Student: The target is a HicA family addiction module toxin, with this sequence: MAKARQVRAALERDGWRLVRQTGSHRLYRKGEMTAVFAFHDREDIGRPMMARIARQFGYTLEELRRMV

The starting binder is an antibody Fv, with its heavy chain (HC) and light chain (LC) each numbered sequentially: VH: EVQLVESGPALVKPTQTLTLTCSFSGFSLSSDDFQASWIRQPPGKALEWLALIDQFLGKDYITYSSSLKTRLTISKDTSKSQVVLTMTNMDPVDTATYYCARVSMTEETVQLYFDLWGRGTLVTVSS VL: QPVLTQPPSASGTPGQRVTISCSGSSSNIGRFGVSWYQQVPGTAPKLLIYGNNKRPSGVPDRFSGSKSATSASLAISGLQSEDEADYYCAAIDGRNPNVLVFGGGTKLTVL

Predicted complex (target, then binder):
């Protein structure tokens, strides 16, 4: 279990750049890929949600978990 | 038991818009998370993936085949437990059997795979 | 070039072991894995293998799967006449993990 801010920070460390933010919805870009991170920073991210985020940002679950 | 049944017209004229419906039974699209895809197969040819809809925690995430994305729309009607595919500007080369399929995901590699298929519906595009 | 390449045909005699290959890349098969589908002529496809080597309930253990960094293999041991079908591999595109692709299919003939 990780906080959403920890997951978001890991994505930013791996080169995802924030392009636009509306409330808790953050649009990110890395190269030609874009993805939306739409979680409140204090939200707990469990394993099923971590897997969905990994897929959206182009990682395996194992890869994303190692980054956080 | 979950079942998927495709329905729609058997014959479409060139330039018309095709609308196909995939009816789910055995769970509720209004309250359950789910993933579904449309796949087609021209007679005697290979399977071709068309679209993915992923309903997760009240939000829809949609992806299309890159070659067809300007012609495709996938949506859902939760009150009827249906997933709908619309394909514009039909052409005879679009003649195919169209399948809907339930999609599942492995945990570690987040591999998507099609664990349940409908029977398919043949759509012929001809004048 | 197709993203996933399969031989167009394969054959064997009853009781033999047959393998069907699926060539991809490190960014799709190597990273995200492969699934396999059996399609008996005139019917819808059916899931045969997921997660590279896992069988869903009801699939006999004579079907098995494996993968390397760039390719995958479906093996059928103890070949039976009802195994005559088309076999498809599928994977994530690798450029966009939400985009799926199928191989071209392999027609298996049981002699």
């Amino acid at each position: 279990m990780a906080k959403a801010r920890q997951v978001r920070a890991a994505l930013e460390r791996d080169g995802w750049r924030l392009v636009r933010q509306t409330g808790s919805h953050r649009l990110y870009r890395k190269g030609e890929m874009t993805a939306v991170f739409a979680f409140h920073d204090r939200e707990d991210i469990g394993r099923p949600m971590m897997a969905r985020i990994a897929r959206q940002f182009g990682y395996t679950l194992e890869e994303l978990r190692r980054m956080v | 038991e979950v079942q998927l049944v495709e329905s729609g017209p058997a014959l479409v004229k060139p330039t018309q818009t095709l609308t196909l419906t995939c009816s789910f039974s055995g769970f509720s699209l209004s309250s359950d998370d789910f993933q579904a895809s449309w796949i087609r197969q021209p007679p005697g040819k290979a399977l071709e993936w068309l679209a993915l809809i992923d309903q997760f925690l009240g939000k829809d995430y949609i992806t299309y085949s890159s070659s067809l994305k300007t012609r495709l729309t996938i949506s859902k009607d939760t009150s009827k437990s249906q997933v709908v595919l619309t394909m514009t500007n039909m052409d005879p080369v679009d003649t195919a059997t169209y399948y809907c399929a339930r999609v599942s995901m492995t945990e570690e590699t987040v591999q998507l795979y099609f664990d349940l298929w409908g029977r398919g519906t043949l759509v012929t595009v001809s004048s | 070039q197709p993203v996933l390449t399969q031989p167009p045909s394969a054959s064997g005699t009853p009781g033999q072991r047959v393998t069907i290959s699926c060539s991809g890349s490190s960014s799709n098969i190597g990273r995200f894995g492969v699934s396999w589908y059996q399609q008996v002529p005139g019917t819808a496809p059916k899931l045969l293998i997921y997660g590279n080597n896992k069988r869903p309930s009801g699939v006999p253990d004579r079907f098995s799967g494996s993968k390397s960094a760039t390719s995958a293999s479906l093996a059928i041991s103890g070949l039976q006449s009802e195994d005559e079908a088309d076999y498809y591999c599928a994977a994530i595109d690798g450029r966009n993990p939400n985009v799926l692709v199928f191989g071209g299919g392999t027609k298996l003939t049981v002699l």

How does it sit on the target?

Tutor: All structures and binding effects here are computed predictions, and none has been measured. The Fv lies across an arginine-rich target helix running from R47 to Q56. HC D54 forms salt bridges with target R52 and R55, while HC F56 and L57 cover the area around M49. CDR-H3 pairs its glutamates with target R47 and rests against A51 and R55. The LC meets R55, the loop from G58 to T60, and E63 beyond it.

Student: Take LC R31P first. That CDR-L1 arginine hydrogen-bonds to the backbone of target G58 and forms a salt bridge with E63.

Tutor: Predicted binding is weaker, so the starting design remains the running best. The variant cannot be placed reliably on the target. Proline can make neither of arginine's bonds, which is the likely cost, and it may also bend the loop.

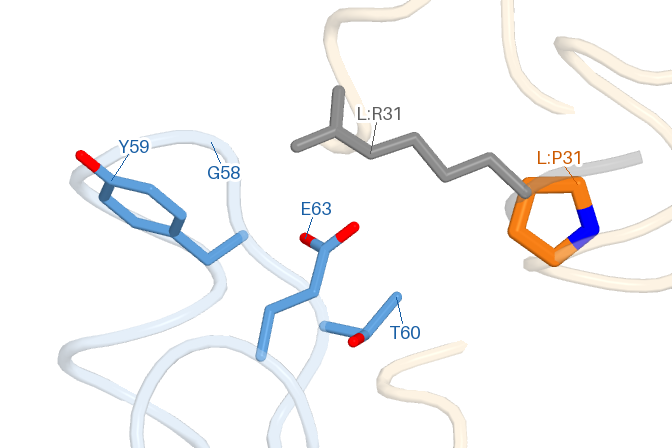
Close-up of LC R31P near target G58, Y59, T60 and E63, with the old side chain gray, the new one orange and target residues blue. Dashes in these pictures mark polar contacts in a single prediction; the text goes by what most predictions agree on, which may be fewer bonds.

Student: What about HC L57S, in CDR-H2? The leucine lies against target M49.

Tutor: It is predicted to be harmless but brings no gain, so leucine stays. Serine only grazes M49, and CDR-H3 trades some contacts, losing the salt bridge from HC E107 to target R47 but gaining a backbone hydrogen bond there. The leucine's contact seems dispensable.

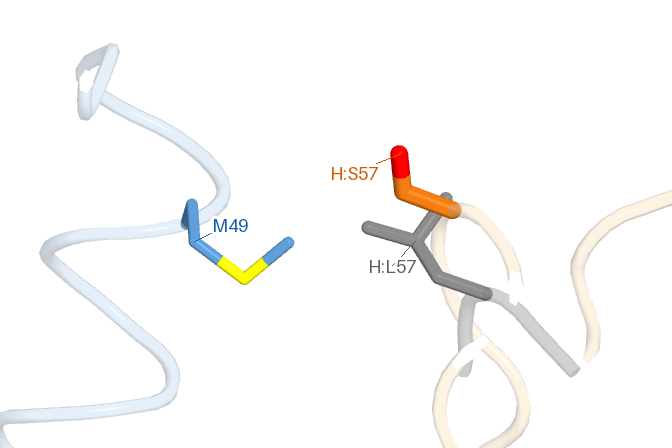
Close-up of HC L57S with target M49.

Student: HC Q111L changes a CDR-H3 residue that has no lasting contact with the target.

Tutor: This mutation is predicted to stabilize the complex, and the variant becomes the running best. Leucine makes no lasting contact either, so the interface does not explain the gain. It might support the shape of the loop.

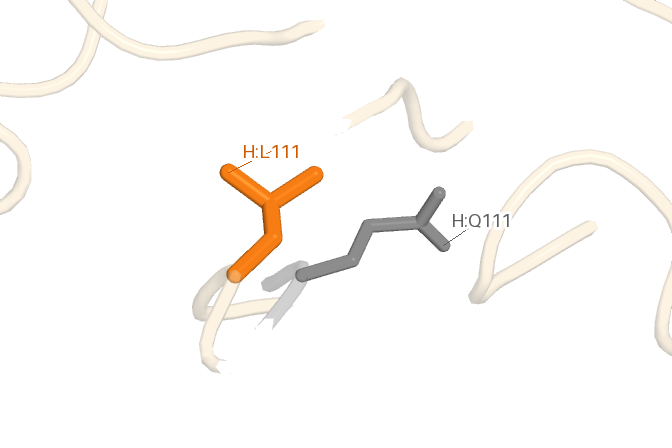
Close-up of HC Q111L, with no target residue near enough to be drawn.

Student: And LC F32Y? The CDR-L1 phenylalanine rests on target Y59 and T60.

Tutor: The model gives weaker binding, and phenylalanine is kept. Tyrosine hydrogen-bonds to the backbone of target G58 but gives up the packing against Y59 and T60. The new bond apparently does not repay the loss of a close nonpolar fit.

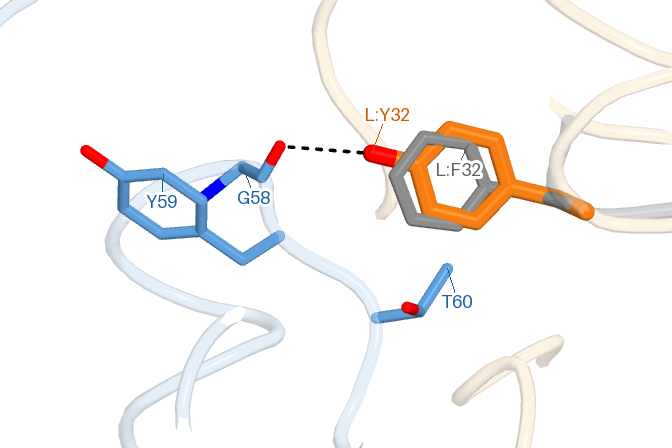
Close-up of LC F32Y with target G58, Y59 and T60.

Student: HC L57F puts a ring in place of the leucine that touches target M49.

Tutor: Predicted binding is about the same, so the running best stands. The ring reaches target F39 as well as M49, and HC D33 gains a salt bridge with target R52, without a net benefit. Since serine is also tolerated, this position seems indifferent to size.

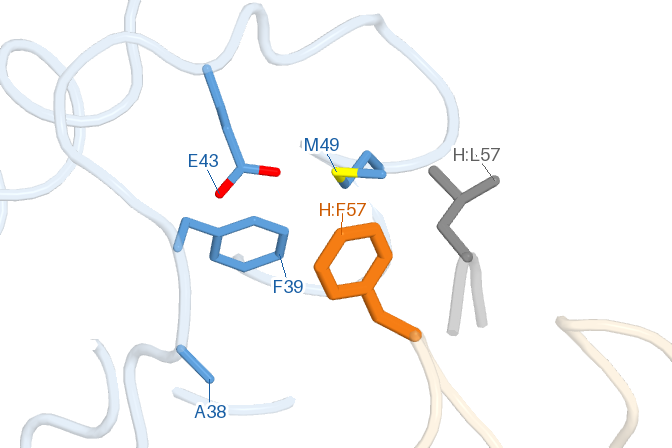
Close-up of HC L57F with target A38, F39, E43 and M49.

Student: How does HC V110E fare? This CDR-H3 valine sits against target A51 and R55.

Tutor: It is predicted to be harmful and is dropped. No dependable binding arrangement emerges. An acid near R55 might look attractive, but valine fits against alanine's methyl group and probably arginine's hydrocarbon stem, where a charge would be costly to bury.

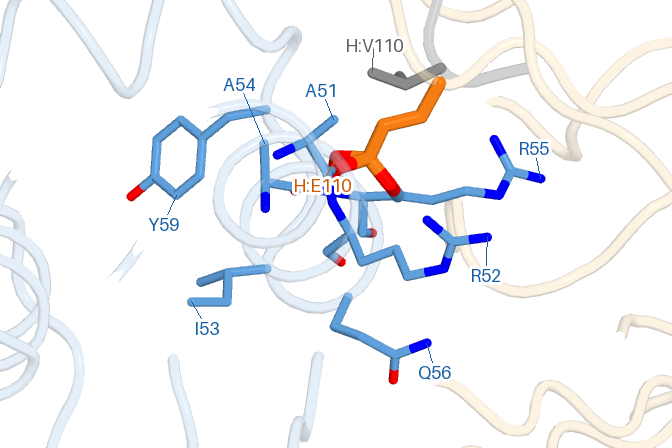
Close-up of HC V110E with target A51, R52, I53, A54, R55, Q56 and Y59.

Student: Consider HC F56N. In the running best, this CDR-H2 ring covers target M49 and R52.

Tutor: Predicted binding is far weaker, so phenylalanine stays. The variant's position on the target is uncertain. A small polar amide probably cannot replace the broad face that a ring offers to methionine and arginine.

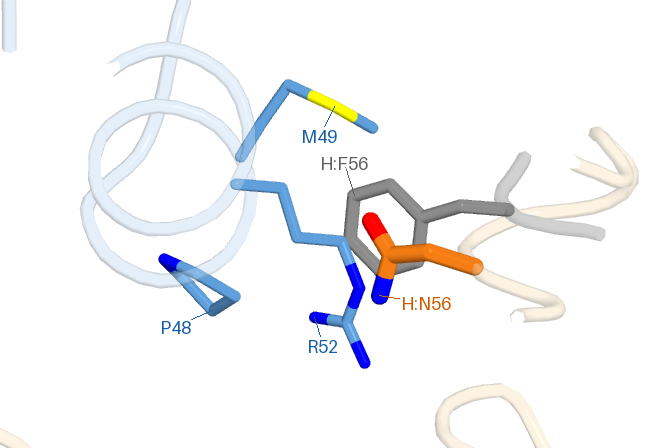
Close-up of HC F56N with target P48, M49 and R52.

Student: HC D54L replaces the aspartate that forms salt bridges with target R52 and R55.

Tutor: That is predicted to destabilize the complex severely, and it is not kept. The model settles on no trustworthy pose. Leucine is fairly close in size but uncharged, so it likely leaves those arginines without their shared partner.

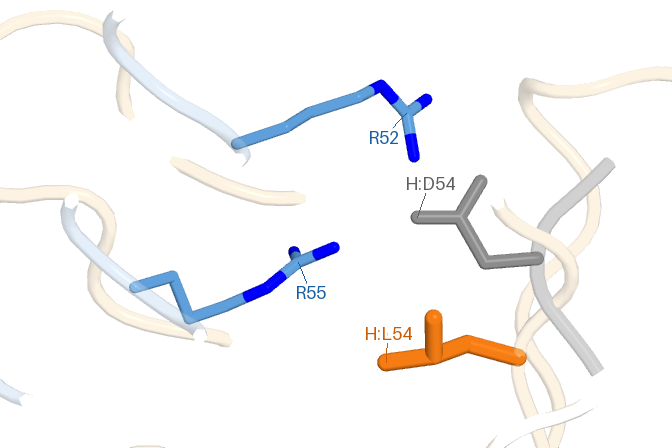
Close-up of HC D54L with target R52 and R55.

Student: What happens with HC F56Q, at the ring lying over target M49 and R52?

Tutor: Binding is predicted to be weaker, and the running best is unchanged. Again the placement is unreliable. The loss is smaller than with asparagine, perhaps because glutamine is longer, but neither amide seems to substitute for the ring.

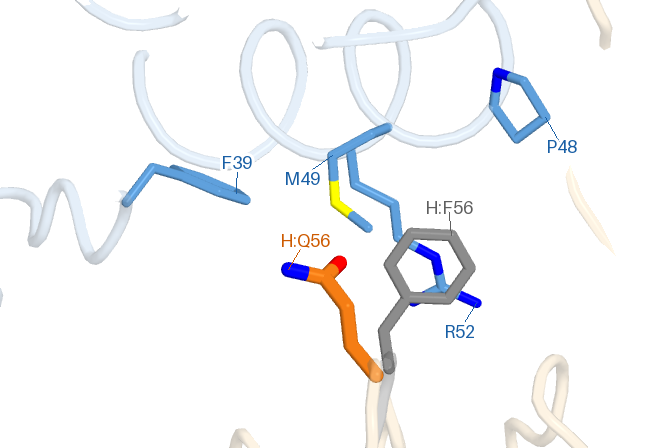
Close-up of HC F56Q with target F39, P48, M49 and R52.

Student: And LC F32Q, where the phenylalanine meets target Y59 and T60?

Tutor: The mutation is predicted to be very harmful and is set aside. The Fv finds no convincing position. Tyrosine keeps the ring and costs less, which suggests that this spot prefers an aromatic face, ideally without a polar tip.

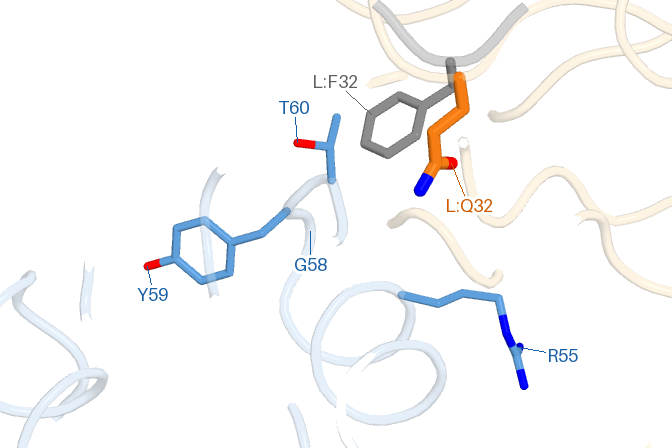
Close-up of LC F32Q with target R55, G58, Y59 and T60.

Student: HC Q35E is in CDR-H1. The glutamine starts out hydrogen-bonded to target R55, but in the running best it only brushes R52 and R55.

Tutor: Predicted binding is stronger, and E35 joins L111 in the HC of the running best. Glutamate forms a salt bridge with target R55, although HC M105 loses its contact with that arginine. Adding charge with almost no change in shape probably turns a marginal contact into a useful one.

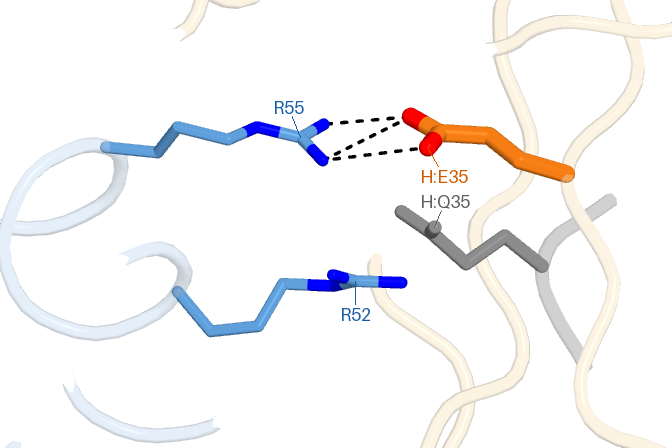
Close-up of HC Q35E with target R52 and R55.

Student: What of HC Q55P? This glutamine, between HC D54 and F56, has no consistent target contact.

Tutor: It is predicted to be helpful and is carried into the running best. Proline itself only skims target R52, but its neighbours shift. HC F56 trades target P48 for Q56, HC L57 moves from M49 to F39, and HC M105 regains R55. Proline restricts the backbone, so it may hold CDR-H2 in a favorable shape.

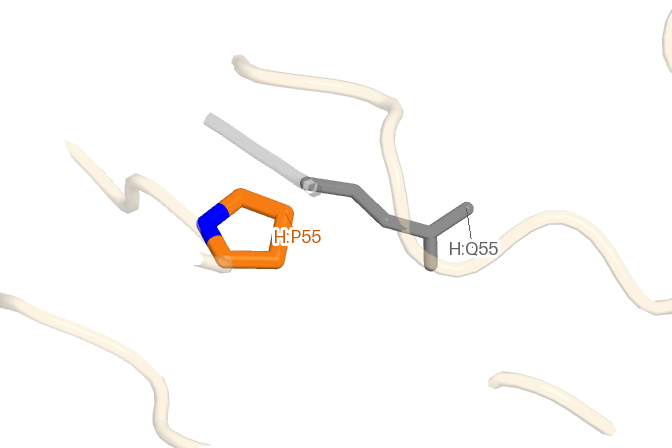
Close-up of HC Q55P, with no target residue near enough to be drawn.

Student: HC F56 now touches target M49, R52 and Q56. What does HC F56L do?

Tutor: It makes predicted binding much weaker, so the ring stays. Leucine keeps only the contact with R52. New contacts elsewhere, including a salt bridge from HC E35 to target R52 and HC L57 returning to M49, do not compensate. Being hydrophobic seems insufficient here without the ring's breadth.

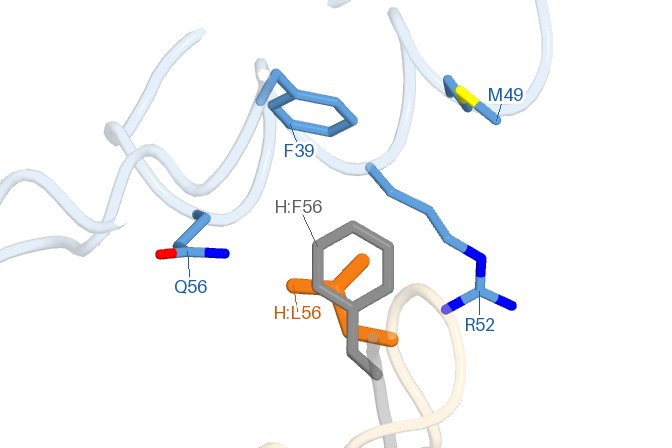
Close-up of HC F56L with target F39, M49, R52 and Q56.

Student: HC F56E puts an acid in place of that same ring on target M49, R52 and Q56.

Tutor: The complex is predicted to be greatly destabilized, and the variant is discarded. It has no well-defined pose, despite the positive charge of R52 nearby. Amides, leucine and an acid all fall short, which points to a need for the flat aromatic surface.

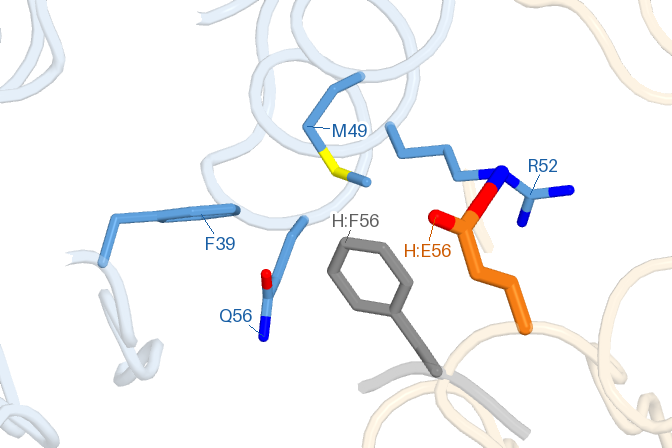
Close-up of HC F56E with target F39, M49, R52 and Q56.

Student: How about LC P97R? The CDR-L3 proline nestles against target R55 and G58.

Tutor: Predicted binding is weaker, and proline is retained. Arginine touches target M33, Q56 and G58 and hydrogen-bonds to the backbones of T34 and Q56. However, it leaves R55, and LC F32 loses target Y59. The extra bonds may not offset a looser loop and a positive charge near an already positive helix.

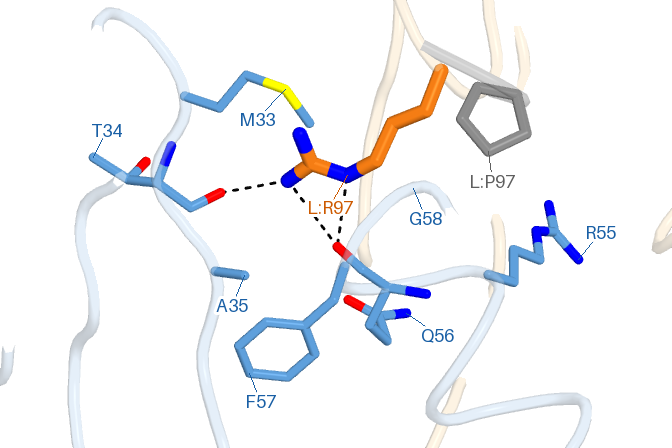
Close-up of LC P97R with target M33, T34, A35, R55, Q56, F57 and G58.

Student: HC T106V alters a CDR-H3 threonine that makes no regular contact with the target.

Tutor: Binding is predicted to be stronger, making this variant the running best. Valine has no regular contact either, and LC F32 loses its contact with target Y59, so the contacts leave the gain unexplained. Swapping a hydroxyl for a methyl may suit the loop's own packing.

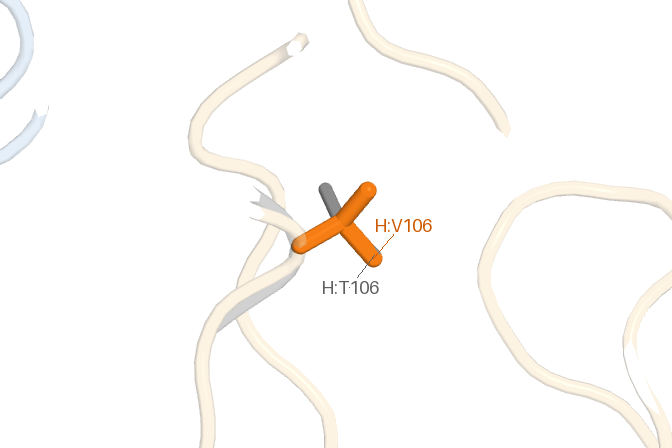
Close-up of HC T106V, with no target residue near enough to be drawn.

Student: And LC R31F, at the arginine that bonds to the target's G58 backbone and E63?

Tutor: It is predicted to be very harmful, so arginine stays. The model cannot place the variant with any certainty. Like proline, phenylalanine offers neither a positive charge nor a side-chain hydrogen-bond donor, and bulk evidently does not stand in for them.

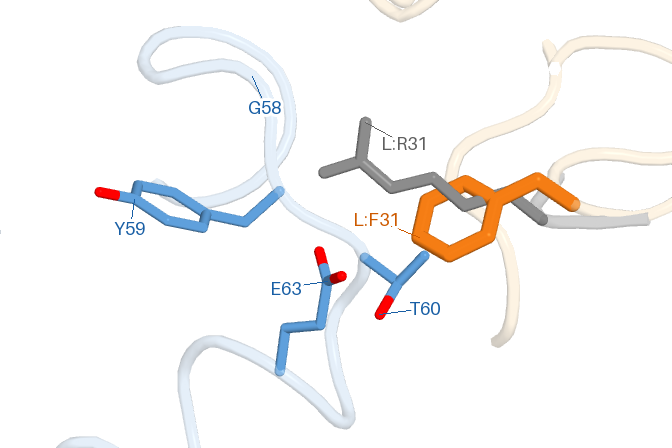
Close-up of LC R31F with target G58, Y59, T60 and E63.

Student: Which design comes out best overall?

Tutor: The one carrying HC Q35E, Q55P, T106V and Q111L, with the LC unchanged. Its predicted binding is far stronger than the starting design's, and its interface is modelled with confidence. Its sequence is: VH: EVQLVESGPALVKPTQTLTLTCSFSGFSLSSDDFEASWIRQPPGKALEWLALIDPFLGKDYITYSSSLKTRLTISKDTSKSQVVLTMTNMDPVDTATYYCARVSMVEETVLLYFDLWGRGTLVTVSS VL: QPVLTQPPSASGTPGQRVTISCSGSSSNIGRFGVSWYQQVPGTAPKLLIYGNNKRPSGVPDRFSGSKSATSASLAISGLQSEDEADYYCAAIDGRNPNVLVFGGGTKLTVL

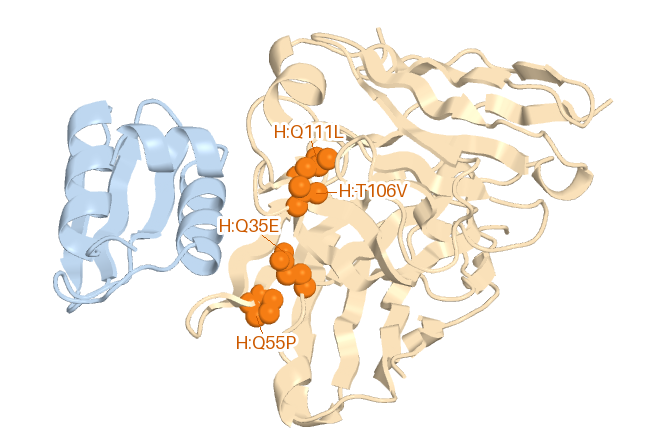
The whole final complex, with the target pale blue, the binder pale orange and the side chains that differ from the start as orange spheres.

Student: So what does this target want from a binder?

Tutor: The predictions favor acids facing the helix's arginines, with HC D54 serving target R52 and R55 and HC E35 reinforcing R55. They favor phenylalanine at HC 56 over target M49, R52 and Q56, and a compact nonpolar residue at HC 110 against A51 and R55. In the LC, they favor R31 for the target's G58 backbone and E63, F32 against T60, and P97 beside R55 and G58.

HC 57 tolerates both small and large side chains. Proline at HC 55 and nonpolar residues at HC 106 and 111 are predicted to help with little or no direct contact, possibly by shaping the loops.

The predictions argue against removing the charges at HC D54 or LC R31, replacing HC F56 or LC F32, and putting acids at nonpolar contacts just because an arginine is near. They also disfavor trading a close fit for extra hydrogen bonds, as LC F32Y and P97R do.